Side-chain preferences of a minibinder against an XkdX family protein

The starting design is a minibinder of 86 residues that sets three helices and a loop against a largely helical surface of an XkdX family protein from Clostridium perfringens. All structures described here are computed models of the complex, and the binding outcomes are predictions drawn from them, not measurements.

Target sequence, possibly a single domain of the protein: MAYELCKFQIQGGNYNKKEMEENLILFKMTNQLTSQQYLELYNMINPVVIAQPKVEESNVVVTPTETKVIEPQA

Starting binder sequence: SSRELERKFYDFLRRGGARDVERIVRKSERRWAGYAAMAARAARAKGLPPGESPGGALSPRLQREAIQVLTDTASELKALIRRYNQ

The two are predicted to dock like this:
């Protein structure tokens, strides 16, 4: 139940990121979340932005991908 | 950071906080169970499979109340950790 409610809050966007991260830790450590559930929810808060450039393939028909990873944070 | 909170929590448990944590968690679990039961009843009454989110079975008000249980539990745990770190 805690997993579903945390997931619902995160997906709804009505949460404080730092506070939610702390809550997730506490729930993992008190066995209210499994380690897998914790990782899933943590990654929802801190997603890797790799897929987004890939989703925008429409902007790049030929060689879109090379700038996706290496260039973004330079 | 999450690592800092995790470390503080382990130290707090080792300093005798485990019993207080257990009490808070058990109270939280009873409140969770109440909302889970209401979600299951609501899904059955509607003839819905409970495969989706429990939020789909609970009314918006009950969802907010269940989320409040989550928030209260975290606040109680943080308050305990603060006391033991003083």
């Amino acid at each position: 139940m805690a997993y579903e409610l945390c997931k619902f809050q995160i997906q709804g966007g009505n949460y404080n990121k730092k506070e939610m991260e702390e809550n997730l830790i506490l729930f993992k450590m008190t066995n209210q979340l499994t380690s897998q559930q914790y990782l899933e929810l943590y990654n929802m808060i801190n997603p890797v932005v790799i897929a987004q450039p890939k989703v925008e393939e429409s902007n790049v028909v030929v060689t879109p991908t090379e700038t996706k990873v290496i260039e973004p944070q330079a | 950071s999450s690592r800092e909170l995790e470390r503080k929590f382990y130290d707090f448990l080792r300093r005798g906080g485990a019993r207080d944590v257990e009490r808070i968690v058990r109270k939280s679990e009873r409140r969770w169970a109440g909302y889970a039961a209401m979600a299951a009843r609501a899904a059955r009454a509607k003839g819905l499979p409970p495969g989706e989110s429990p939020g789909g079975a609970l009314s918006p008000r009950l969802q907010r109340e269940a989320i409040q249980v989550l928030t209260d539990t975290a606040s109680e745990l943080k308050a305990l950790i603060r006391r033991y770190n003083q």

The binder's first helix lies across target Ile25, Leu26 and Met29, with a salt bridge from binder Glu6 to target Lys28. The second helix meets the target's N-terminus, Thr30 and Gln32, and the loop touches target Glu4. The third helix runs from target Leu5 and Phe8 past Phe27 to Glu22, which pairs with binder Lys78. Each trial mutates the parent, meaning the best binder so far.

The first trial, Q63F, replaces a third-helix glutamine resting on target Phe8. The variant's predicted affinity is similar to the parent's, and it is not kept. The new ring reaches target Leu5 as well as Phe8, but binder Lys78 loses a hydrogen bond to target Asn23, so gains and losses may cancel.

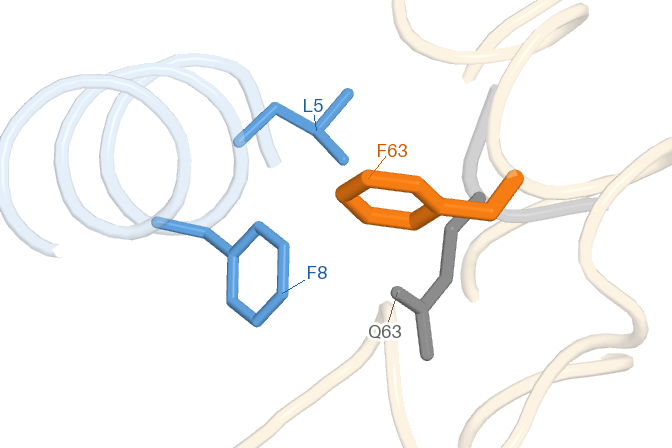
Q63F beside target Leu5 and Phe8, with the old side chain in gray, the new one in orange and target residues in blue. Each close-up shows one of several predicted models, with close polar atoms joined by dashes; the text goes by what most predictions agree on, which may be fewer bonds.

G55Y alters a loop glycine that has no steady contact with the target. The modelled interface is plausibly far more stable, and this variant becomes the parent. Binder Tyr55 lies against target Glu4, Leu5 and Phe8, while neighbouring binder Pro54 leaves Glu4. The ring probably buries nonpolar surface that glycine, lacking a side chain, cannot cover.

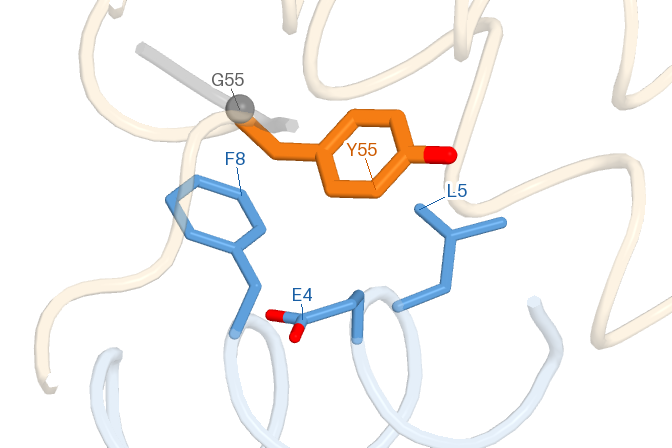
G55Y with target Glu4, Leu5 and Phe8.

S2L changes a first-helix serine that touches target Ile25. Following this mutation, the binder is expected to bind about as tightly as the parent, which stays. The leucine meets target Glu21 and Glu22 instead, and these acidic neighbours presumably offer a hydrophobic side chain little advantage.

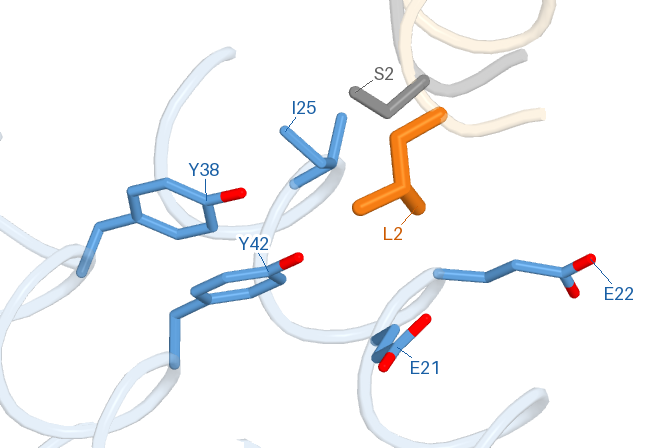
S2L with target Glu21, Glu22, Ile25, Tyr38 and Tyr42.

Q63Y returns to the glutamine on target Phe8. Predicted affinity is lower than the parent's, and the mutation is dropped. The tyrosine contacts target Leu5 and Phe8, while binder Ile67 trades Phe8 for Leu5. It may crowd a patch that binder Tyr55 already covers. Since the neutral Q63F was made without Tyr55, the added hydroxyl could also be responsible.

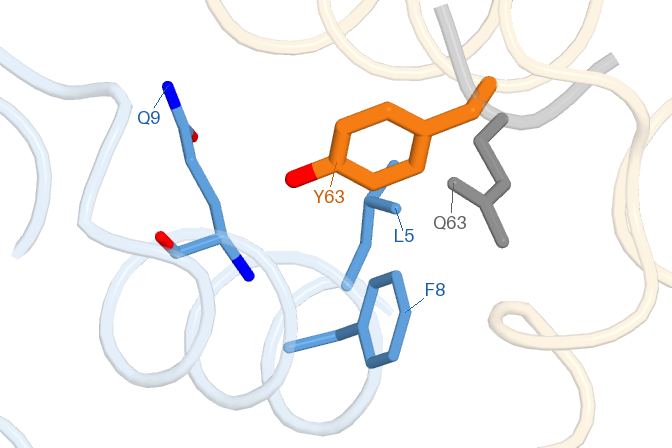
Q63Y with target Leu5, Phe8 and Gln9.

Y10R replaces a first-helix tyrosine lying against target Met29. The modelled interface is plausibly as stable as before, and the parent is unchanged. Arginine only grazes the methionine, which suggests that the aromatic contact here contributes little.

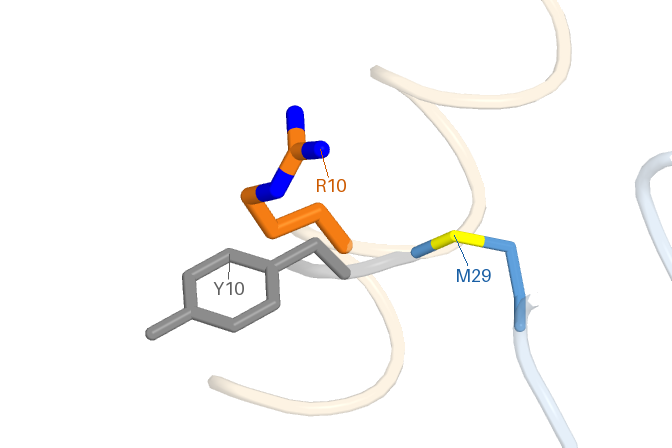
Y10R with target Met29.

G56Y enlarges a loop glycine that just brushes target Phe8. The binder is predicted to hold the target about as tightly as the parent does, so glycine stays. The tyrosine settles against Phe8, but binder Tyr55, Gln63 and Ile67 already touch that ring and may leave little to bury.

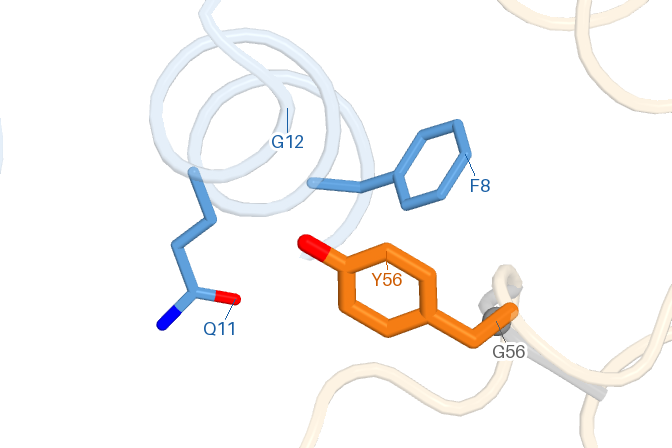
G56Y with target Phe8, Gln11 and Gly12.

K78M replaces the third-helix lysine that forms a salt bridge with target Glu22 and leans on Leu26. Predicted affinity is similar, and the parent stands. Methionine retains the Leu26 contact without the charge pair. The bridge may be worth little, as is common where water competes for charged groups.

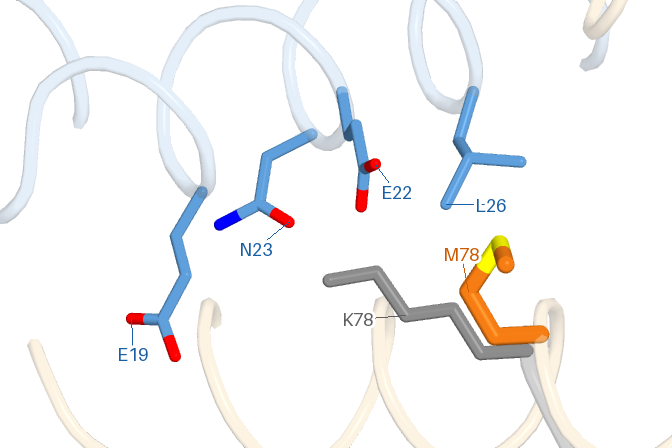
K78M with target Glu19, Glu22, Asn23 and Leu26.

T73K changes a third-helix threonine in contact with target Phe27. The computed interface is plausibly less stable, and threonine is retained. Lysine keeps Phe27 and adds a hydrogen bond to target Gln32, while binder Leu77 loses target Thr30. Fitting a long, charged side chain beside nonpolar packing probably costs more than the bond returns.

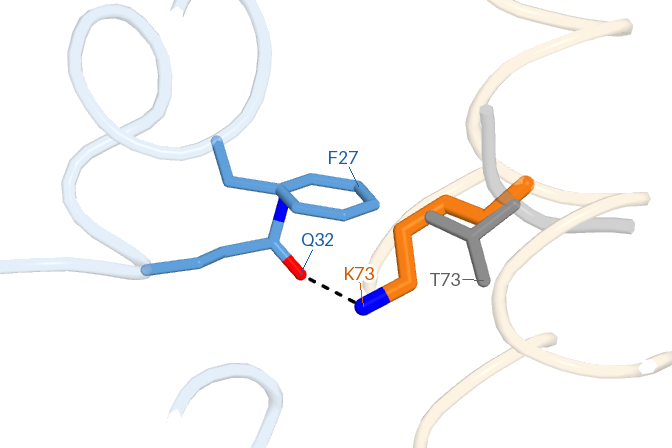
T73K with target Phe27 and Gln32.

W32Q replaces a second-helix tryptophan that touches target Met1, Ala2, Leu5 and Gln32. Following this mutation, the binder is predicted to bind more tightly, and it becomes the parent. The glutamine gives up target Gln32 but keeps the other contacts and forms a hydrogen bond to the backbone of Ala2. An amide may suit this spot because backbone groups at the start of a helix often lack partners.

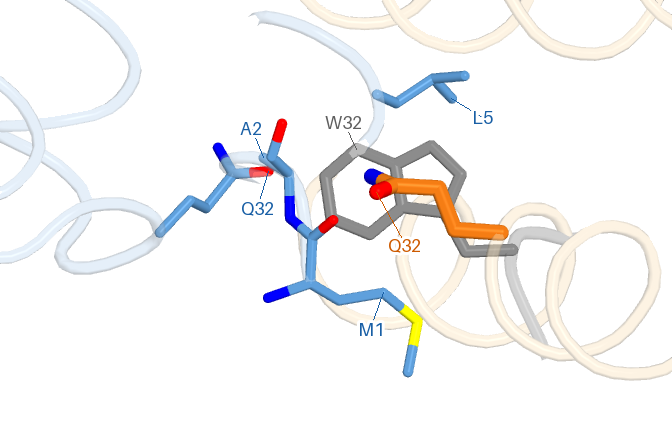
W32Q with target Met1, Ala2, Leu5 and Gln32.

Y55E puts an acid in place of the loop tyrosine covering target Glu4, Leu5 and Phe8. Predicted affinity is far lower, and the variant is discarded. Glutamate touches only target Met1 and Glu4, and binder Gln32 loses its hydrogen bond to target Ala2. Lost packing on Leu5 and Phe8, together with repulsion from Glu4, is the likely cause.

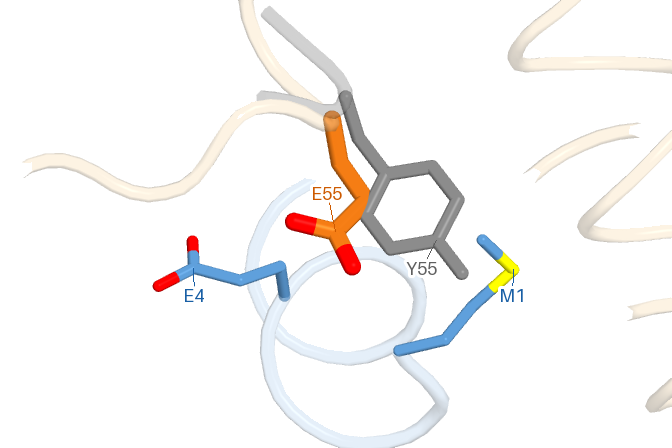
Y55E with target Met1 and Glu4, the old binder superimposed on the new pose.

Y55L exchanges the same tyrosine, with the same contacts, for an aliphatic side chain. The modelled interface is plausibly less stable, so tyrosine remains. Leucine still reaches target Glu4, Leu5 and Phe8 and adds Met1, although binder Ala66 parts from target Leu5. A branched side chain apparently fits this surface less well than a broad, flat ring.

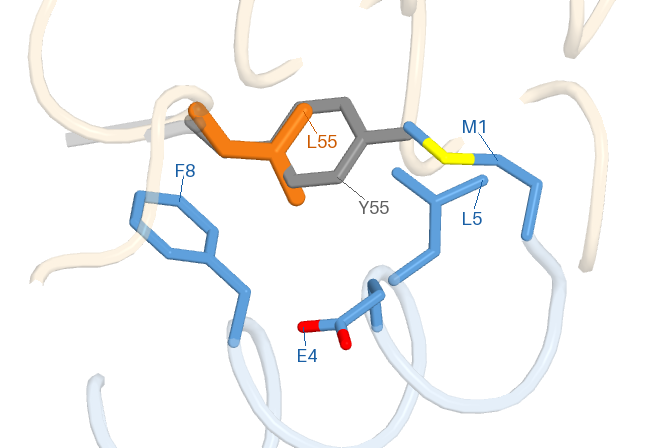
Y55L with target Met1, Glu4, Leu5 and Phe8.

G56W revisits the loop glycine at the edge of target Phe8. Binding is expected to be about as tight as the parent's, and the mutation is not carried forward. Tryptophan rests on target Phe8 and Gly12. As with tyrosine here, the added contact seems too peripheral to matter.

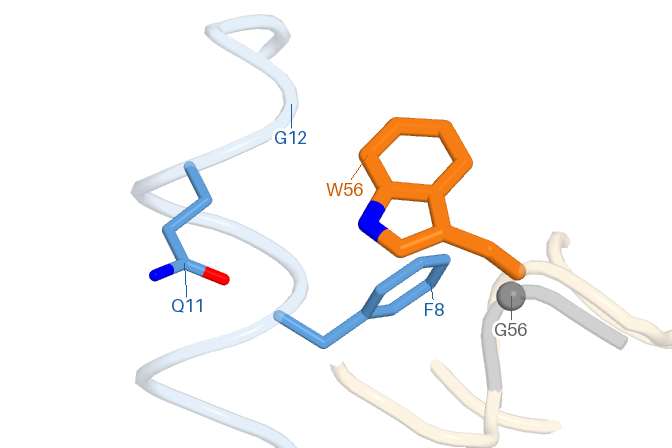
G56W with target Phe8, Gln11 and Gly12.

S28P alters a second-helix serine that, in this parent, scarcely reaches target Gln32. The variant has lower predicted affinity and is set aside. Proline makes no lasting target contact, the hydrogen bond to target Ala2 disappears, and binder Leu70 and Thr73 lose target Cys6 and Phe27, respectively. Lacking a backbone NH, proline probably distorts the helix and shifts the packing around it.

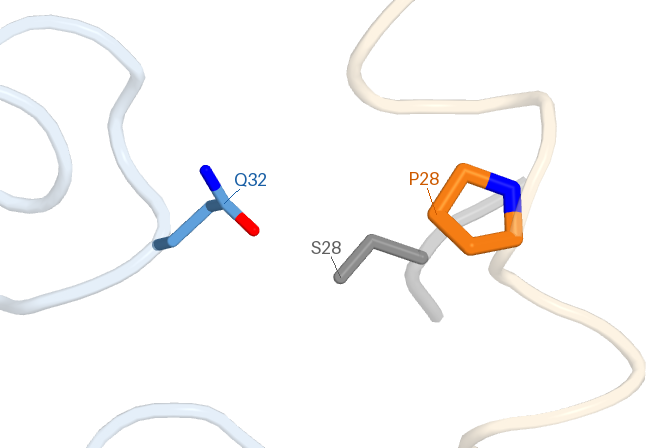
S28P with target Gln32.

F12L trims a first-helix phenylalanine with no steady target contact. The computed interface is plausibly more stable, and the variant becomes the parent. Leucine also stays clear of the target, so direct contacts do not explain the result. Binder Leu5 gains target Ile25 and binder Val25 gains target Thr30, which may reflect a small resettling of the helices.

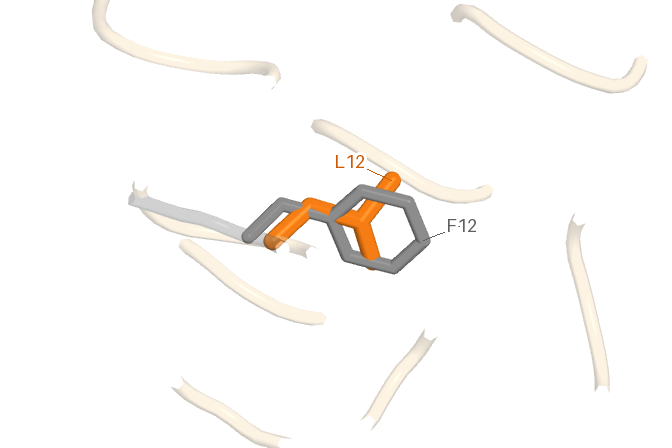
F12L, with no target residue near enough to be drawn.

Y55I substitutes isoleucine for the loop tyrosine on target Glu4, Leu5 and Phe8. The binder is predicted to bind less tightly, and the parent is kept. Isoleucine touches those residues and target Met1, while binder Gln32, Ala33 and Leu70 lose packing on target Ala2, Met1 and Cys6, respectively, and other contacts form nearby. As with leucine, hydrophobicity alone seems not to replace the ring.

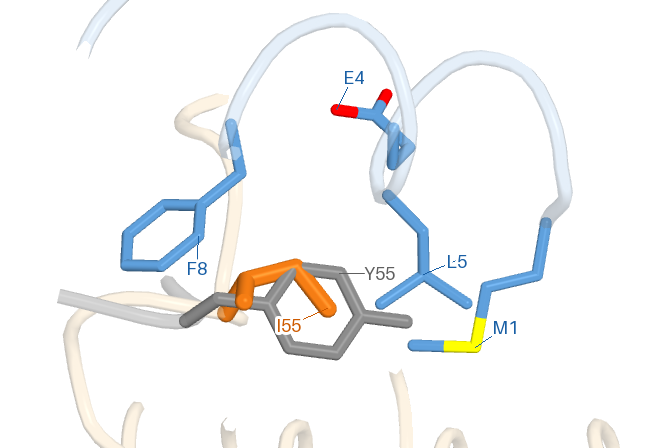
Y55I with target Met1, Glu4, Leu5 and Phe8.

L5I changes a first-helix leucine lying on target Glu22, Ile25 and Leu26. Predicted affinity is similar to the parent's, and leucine stays. Isoleucine keeps Ile25 and Leu26 but not Glu22, and the salt bridge from binder Glu6 to target Lys28 is lost. The nonpolar contacts appear to be the ones that matter here.

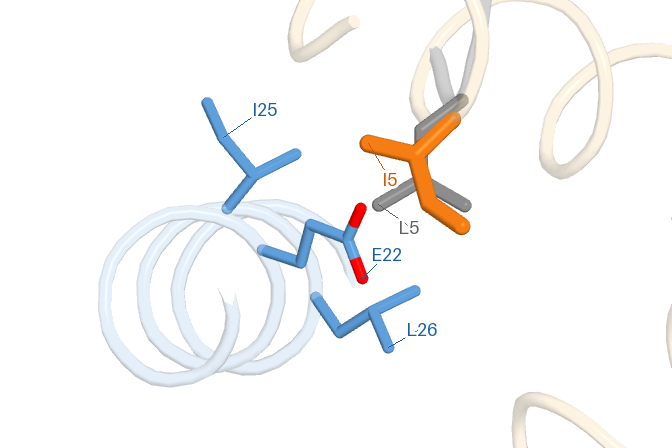
L5I with target Glu22, Ile25 and Leu26.

The best design of the series is F12L+W32Q+G55Y, which is predicted to bind far better than the start and has a confidently modelled interface.

Final binder sequence: SSRELERKFYDLLRRGGARDVERIVRKSERRQAGYAAMAARAARAKGLPPGESPYGALSPRLQREAIQVLTDTASELKALIRRYNQ

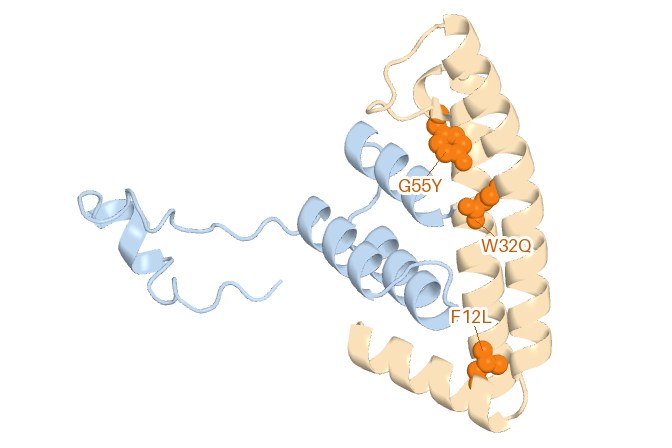
The whole final complex, with the target in pale blue, the binder in pale orange and the side chains that differ from the start as orange spheres.

Against this target, the predictions favor covering the nonpolar surface around target Leu5 and Phe8 and that running from Ile25 to Thr30. Binder Ala66, Ile67, Leu70, Thr73, Ala74 and Leu77 carry much of this packing, with binder Leu5, Phe9 and Val25, although most of these positions are not varied. The strongest preference is for tyrosine at binder position 55, ahead of leucine or isoleucine and far ahead of glycine or glutamate. Position 32 does better with glutamine, which can hydrogen-bond to the target backbone, than with tryptophan. Away from the interface, position 12 does better with leucine than with phenylalanine.

The predictions disfavor an acid at binder position 55, lysine at 73, proline at 28, and tyrosine at 63 alongside Tyr55. They are indifferent to the mutations tried at positions 2, 5, 10, 56 and 78, suggesting that extra bulk at the rim and salt bridges matter less than a well-placed ring and undisturbed helical packing.